User: The target is an AMP-binding enzyme C-terminal domain-containing protein.

Target sequence: MILSSGFNVYPREIDEVMYTHPKVLRACAVGVPDEKRGESVKLFIVLKPGATMTESEAIDYCKVRLSAYKVPKYVEFIDELPLTAIGKPDRKVLKQRELEKLKS

Starting antibody Fv, numbered sequentially along each chain: VH: EVQLVQSGAEVKKPGESLNISCKASGYSFTDHDIAWVRQLPGKGLEWMGIILLRISITRYSPSFQGQVTISADKSISTAYLQWRSLKASDSAVYYCARDPLPNPGSDLWGRGTLVTVSS VL: QSVLTQPPSVSGAPGQRVTISCAGSSSNIRAGDDVYWYQQLPGTAPKLLIYGNNERPSGVPDRFSGSKSGTSASLAITGLQAEDEADYYCQSDGGSPNDLVVFGTGTKVTVL

Structure prediction before any mutation:
């Protein structure tokens, strides 16, 4: 659960929306620290081979399908998602990586 | 109708091979994952492994790595669980279950396949 | 190495509340991990009862509720009914590959 501006944001709901996009292979939303909101939503996307997408396209796709407070503030495109032992996206690993970026 | 239809009960001897099947219908097979779960007589559920159909990757529980093979034929929407050489300790009910992306929660289950291995 | 430990059995009279614990450790239920619950009626396949710690699939009565705190999860059944007599399993969404524990040990609920 992500706590953004006093709202509970469940990252699974964002992932499920993105999985409906024809260009998306996998997706994983996490909370990252935000001075004003407490946390903000960052969405990681793995695209299908040969597909292209902009951050704006991903955010716009979410805007028409999610309440405004659930829409990602940031989008990052990556080649692979870290996976749990049962093969599902590992949010904890992604969040830890983002926290380490902020320390540098 | 959205369902997983498993192959019928099997009676086998130790050392024989076995391939049991799980046929999906009523949904887009490649947009979900298929997990296999063992239940020994009178015991709880044991997660064996999963095939991630969108990216064609298989993951196994350490207890089952090397003991079984999980595969699928996307053209007929069917997942498989295979033994090269059965043991009496493999006697159990085996379930296939659908996991929605991205979640591991199994929202659709087959009826189970009873496998009896005895001499 | 830890397991997801559940009490072997719990019981209650019709209309009562029962709870089922799912005790893990930091190696198998981490703070960011989700917990799932399944109901297995006698002689049938398991059925998803709770996903994402506290969400109910369509068709699951609201007398079933889930919660998670730290490395532990709990399933509550209020207004216990005879048809609730079943085995219940928790499931984690998995930690690291080296410490994989997916299903809990299971709890038989008996309605008195």

Nothing here is measured: every structure and every effect on binding is a model's prediction.

Does heavy R54M + heavy P100K + light V101I make this binder stickier to the target?

Expert: No, it is predicted to be far less sticky. Heavy Arg54 in CDR-H2 hydrogen-bonds to the backbone of target Tyr19, Val24 and Leu25, which methionine's side chain cannot do. Heavy Pro100 only grazes target Lys88, and light Val101 has no consistent contact. The variant has no reliable placement, so losing the arginine is only a suspected cause.

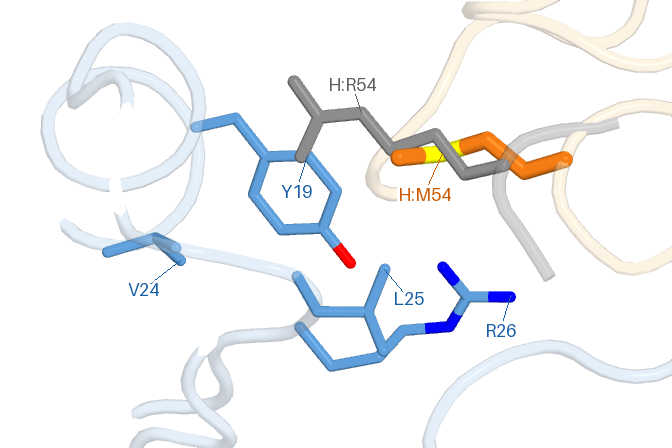
Heavy R54M beside target Tyr19, Val24, Leu25 and Arg26, with the old side chain gray, the new one orange and target residues blue. In every panel, a dashed line is a polar contact in that particular model; some don't hold up in repeat predictions, and the text doesn't count them.

User: Does heavy P100M + heavy P102T + heavy N103D improve complementarity at the interface?

Expert: Yes, predicted binding improves, and this becomes the parent sequence. In CDR-H3, Met100 reaches target Arg12, while Thr102 keeps proline's contacts with target Asp15 and Tyr19 but loses Pro89. Asp103 retains a backbone hydrogen bond to target Lys88 and adds a salt bridge to Arg12. An acid suits that positive neighbor, but this step cannot divide the credit among the substitutions.

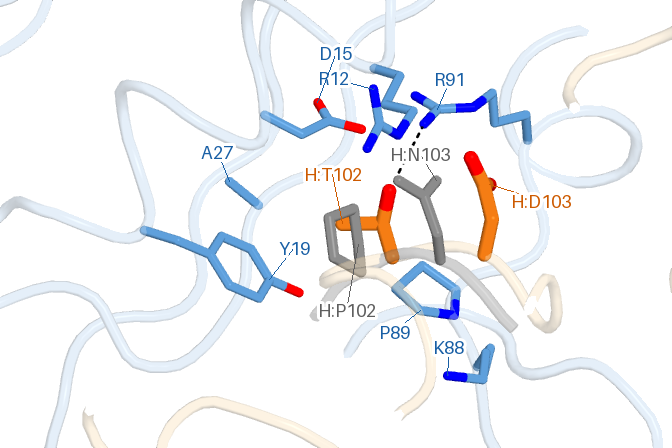
Heavy P102T + N103D with target Arg12, Asp15, Tyr19, Lys88 and Pro89.

User: What would you expect from heavy I55Q?

Expert: Expect weaker binding, so the parent sequence stays. Ile55 in CDR-H2 rests against the target's strand residues Leu25 and Arg26, whereas glutamine keeps only Arg26. A branched, nonpolar side chain probably suits the leucine better than a polar amide does.

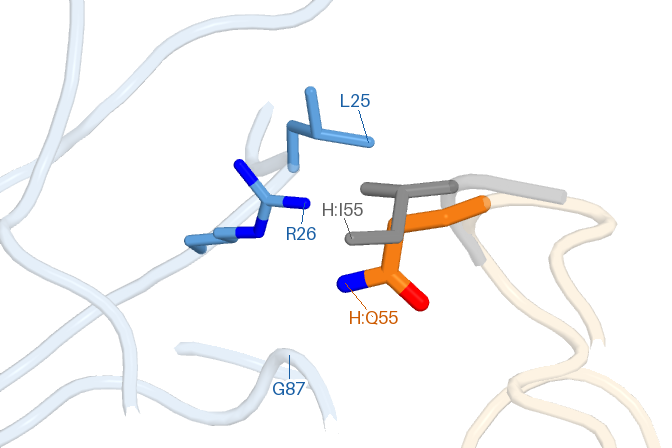
Heavy I55Q with target Leu25, Arg26 and Gly87.

User: Could heavy M100R give the binder a tighter hold?

Expert: No, the modelled hold is looser. Arginine gains a salt bridge to target Glu16 and a backbone hydrogen bond to Lys88, but puts positive charge beside target Arg12, where methionine simply packed. That repulsion, along with lost CDR-H2 contacts to target Tyr19 and Arg26, may outweigh the gains.

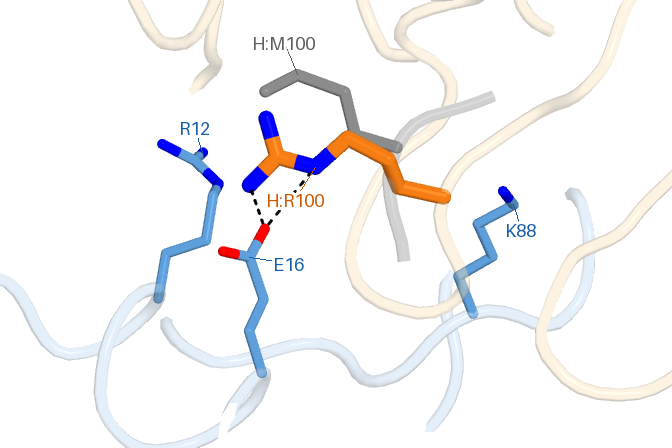
Heavy M100R with target Arg12, Glu16 and Lys88.

User: Does heavy L52E make the binder stickier?

Expert: No, it is predicted to be less sticky. Leu52 in CDR-H2 lies against target Gly87. Glutamate trades that contact for a salt bridge with target Arg26, which heavy Ile55 stops touching. Nonpolar cover over the glycine seems worth more than the new charge pair.

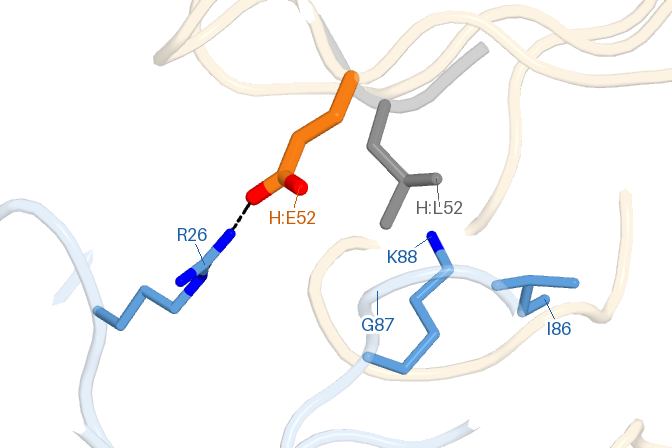
Heavy L52E with target Arg26, Ile86, Gly87 and Lys88.

User: Does heavy P104R improve complementarity?

Expert: No, computed binding is essentially unchanged, and the parent sequence stands. Pro104 in CDR-H3 touches Ile86 and Lys88 on a target loop. Arginine instead lies against helical Arg12 and Glu16, forming a salt bridge with the latter. CDR-H2 contacts with target Tyr19 and Arg26 drop away, so gains and losses may cancel.

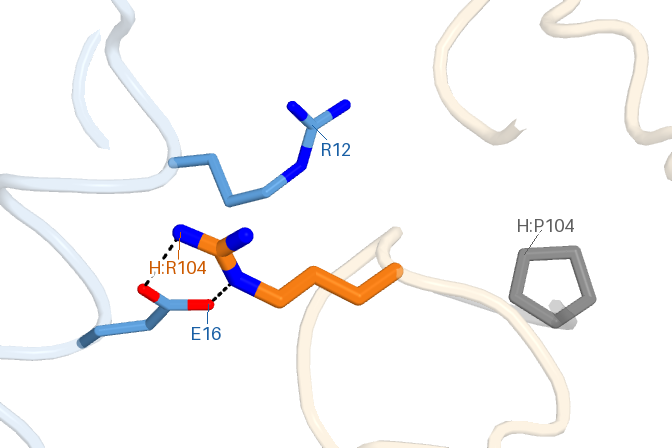
Heavy P104R with target Arg12 and Glu16, the old binder laid onto the new pose.

User: What would you expect from light L100G?

Expert: Expect stronger binding, and this is the new parent sequence. Leu100 in CDR-L3 has no lasting target contact by this stage, and glycine only brushes target Ile86. Elsewhere, light Glu55 gains a salt bridge to target Arg12. Removing bulk may let the light chain settle better, though the local contacts explain little.

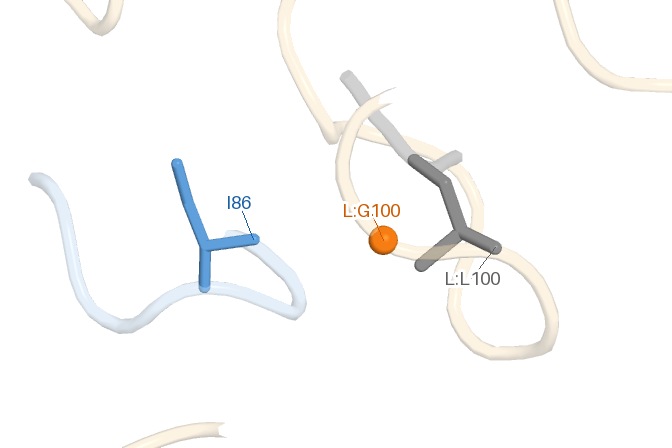
Light L100G with target Ile86.

User: Could heavy D99L tighten the hold?

Expert: No, the predicted hold is much looser. Asp99 in CDR-H3 forms a salt bridge with target Lys88. Leucine still touches the lysine but cannot balance its charge, which probably accounts for much of the loss. Heavy Arg54 also gives up its hydrogen bond to the backbone of target Tyr19.

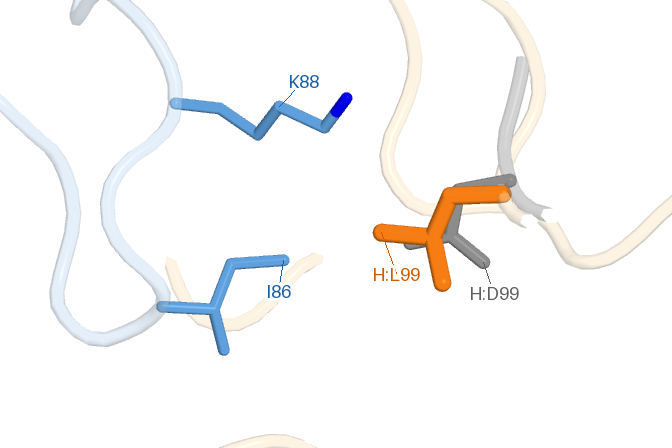
Heavy D99L with target Ile86 and Lys88.

User: Does heavy D33Y make the binder stickier?

Expert: No, the prediction is far less sticky. Asp33 in CDR-H1 is the other acid paired with target Lys88. Tyrosine removes the charge and adds a bulky ring, and the model finds no dependable binding arrangement. Together with the previous step, this suggests that the lysine needs both aspartates.

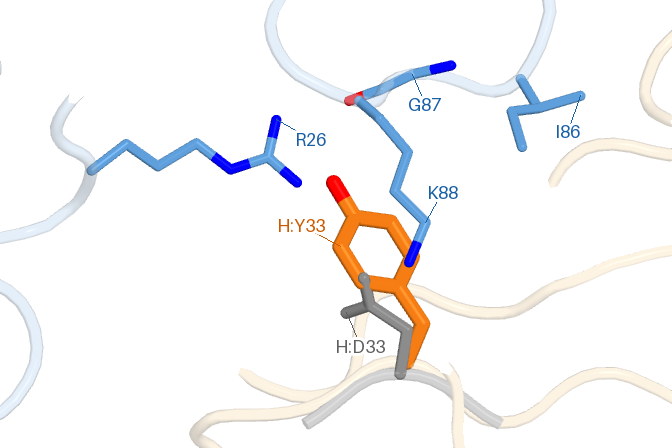
Heavy D33Y with target Arg26, Ile86, Gly87 and Lys88, the variant laid onto the earlier design's pose.

User: Does light Y51V improve complementarity?

Expert: No, predicted binding is about the same, so Tyr51 stays. This framework residue leans on target Arg12, which the shorter valine hardly reaches. Heavy Met100 picks up contact with Arg12, and heavy Thr102 hydrogen-bonds to target Asp15, perhaps making up for the missing ring.

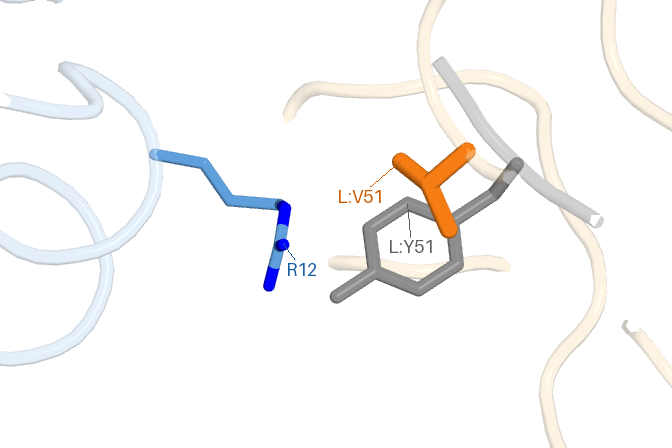
Light Y51V with target Arg12.

User: What would you expect from light G94H?

Expert: Expect roughly unchanged binding, with no change of parent sequence. Gly94 in CDR-L3 skims target Thr84, Ala85 and Ile86, while histidine makes fuller contact with Thr84 and Ile86. Light Arg30 also comes near the like-charged target Lys92. There is evidently room for a ring, but the added contact brings no clear benefit.

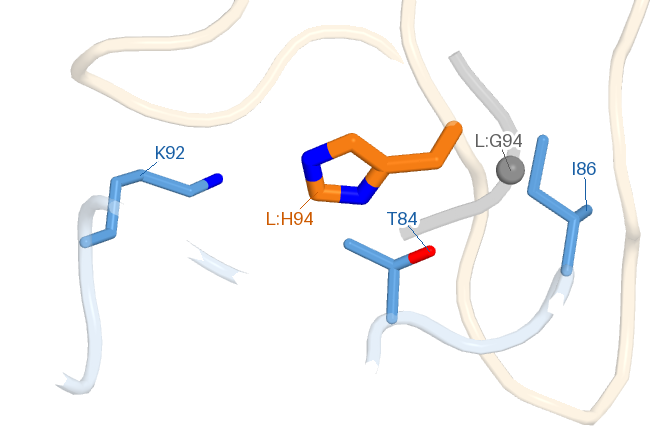
Light G94H with target Thr84, Ile86 and Lys92.

User: Could heavy I50V tighten the hold?

Expert: No, the computed hold loosens. Ile50 in CDR-H2 lightly touches target Ile86 and Lys88, and valine, one carbon smaller, grazes only Ile86. Heavy Arg54 loses its hydrogen bond to target Tyr19, and light Arg30 approaches target Lys92. Isoleucine may support the surrounding interface more than its faint contacts suggest.

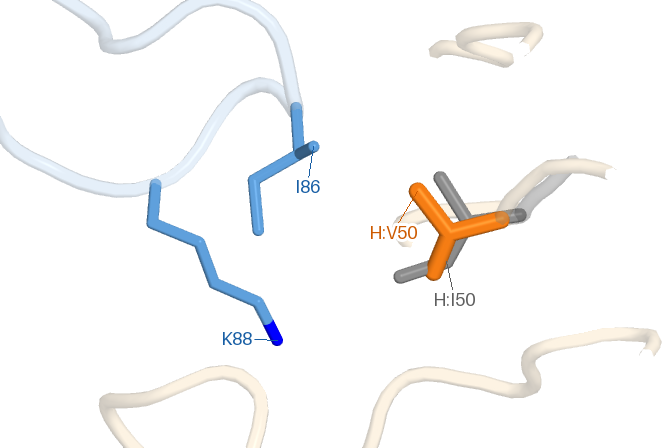
Heavy I50V with target Ile86 and Lys88.

User: Does heavy R54W + heavy T102V + heavy P104S make the binder stickier?

Expert: No, it is predicted to be much less sticky. Tryptophan cannot reproduce Arg54's set of hydrogen bonds to the target backbone. Valine removes Thr102's hydroxyl beside target Asp15 and Tyr19, and serine replaces the Pro104 ring that rests on target Ile86. With no trustworthy pose and several changes at once, the cause remains open.

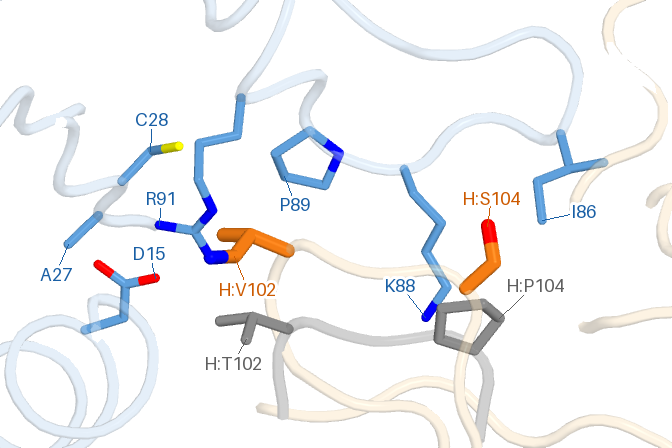
Heavy T102V + P104S with target Asp15, Ile86, Lys88 and Pro89.

User: Does heavy P104D improve complementarity?

Expert: No, predicted binding worsens sharply, and the complex cannot be placed with confidence. Proline's contact with target Ile86 is unlikely to be the whole explanation, since arginine was tolerated here in an earlier parent sequence. A short acid may sit badly next to that isoleucine and the binder's own aspartates, whereas arginine can reach target Glu16.

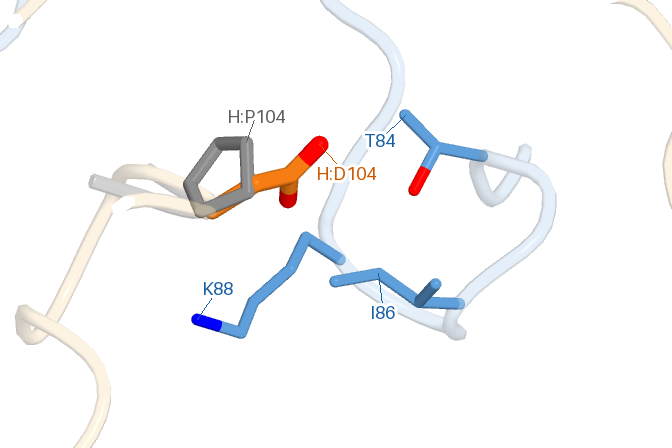
Heavy P104D with target Thr84, Ile86 and Lys88.

User: What would you expect from heavy D103W?

Expert: Expect about the same binding, so Asp103 is retained. Tryptophan keeps contact with target Arg12 but loses the salt bridge to it and the backbone hydrogen bond to target Lys88. Light Glu55 also lets go of Arg12. An aromatic ring against arginine may compensate, so an acid here does not appear essential.

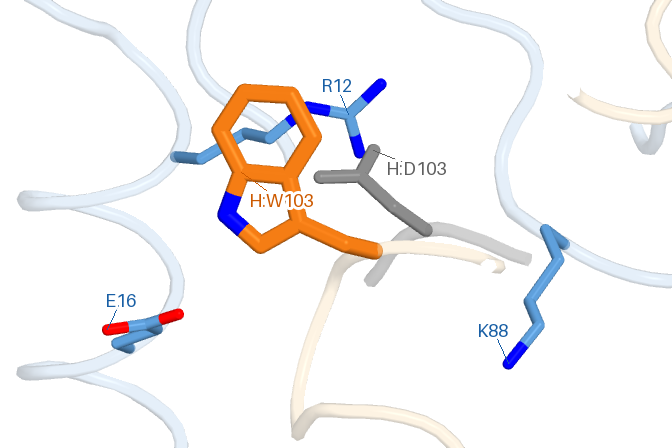
Heavy D103W with target Arg12, Glu16 and Lys88.

User: Could heavy D33Y + heavy R54K + light S96N tighten the hold?

Expert: No, the expected hold is far looser, with no convincing bound arrangement. Tyr33 again removes a partner of target Lys88. Lysine keeps Arg54's charge but lacks its broad hydrogen-bonding group, and light Ser96 only skims target Ala85. D33Y alone causes a large predicted loss, so this step says little about the other substitutions.

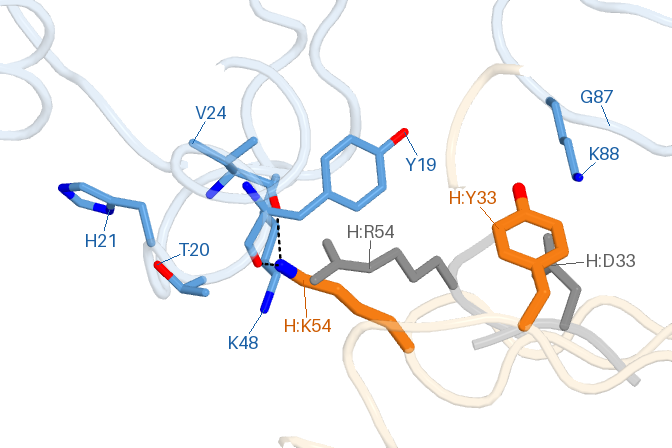
Heavy R54K + D33Y with target Tyr19, Val24, Gly87 and Lys88.

User: Does light G95S make the binder stickier?

Expert: Yes, it is predicted to be stickier, and it becomes the parent sequence. Gly95 in CDR-L3 only brushes target Thr84, whereas serine sits against it. A small polar side chain plausibly fills the gap beside the threonine, and the gain comes despite light Arg30 approaching the positive target Lys92.

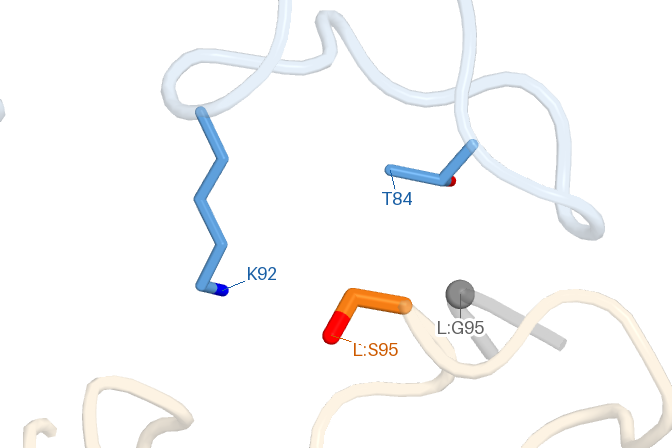
Light G95S with target Thr84 and Lys92.

User: Which design is best overall?

Expert: The one carrying heavy P100M + P102T + N103D and light G95S + L100G. It is predicted to bind far better than the start, with a confidently modelled interface.

Its sequence: VH: EVQLVQSGAEVKKPGESLNISCKASGYSFTDHDIAWVRQLPGKGLEWMGIILLRISITRYSPSFQGQVTISADKSISTAYLQWRSLKASDSAVYYCARDMLTDPGSDLWGRGTLVTVSS VL: QSVLTQPPSVSGAPGQRVTISCAGSSSNIRAGDDVYWYQQLPGTAPKLLIYGNNERPSGVPDRFSGSKSGTSASLAITGLQAEDEADYYCQSDGSSPNDGVVFGTGTKVTVL

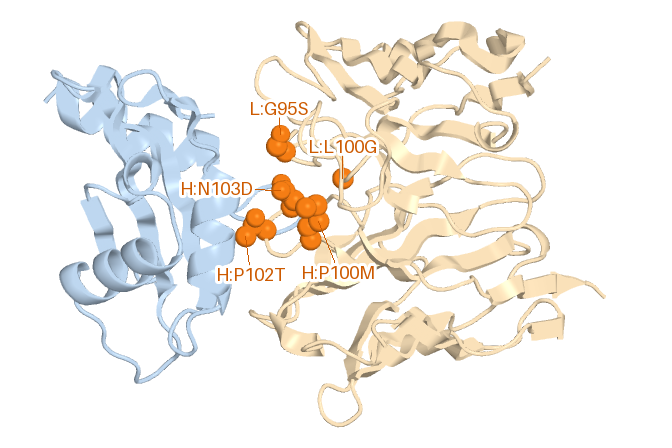
The final complex, with the target pale blue, the binder pale orange and side chains that differ from the start as orange spheres.

User: What does this target want from a binder?

Expert: Most clearly, the predictions favor aspartates at heavy 33 and 99 to pair with target Lys88. They also support keeping heavy Arg54 against the backbone of target Tyr19, Val24 and Leu25, although it is never substituted alone. Nearby, they prefer nonpolar heavy Ile50, Leu52 and Ile55, facing the target's Ile86–Lys88 loop and Leu25–Arg26 strand.

On the target's helix, heavy Leu101 and Thr102 cover Asp15, Glu16 and Tyr19. Target Arg12 pairs with heavy Asp103, light Asp34 and light Glu55, but tolerates tryptophan at heavy 103 or valine in place of light Tyr51. In CDR-L3, small residues are favored: serine at 95 against target Thr84, and glycine at 100.

The predictions argue against removing either acid at target Lys88, shortening heavy Ile50, making heavy 52 or 55 polar, or placing arginine at heavy 100 or aspartate at heavy 104. A new salt bridge is not enough by itself, especially where existing packing is lost.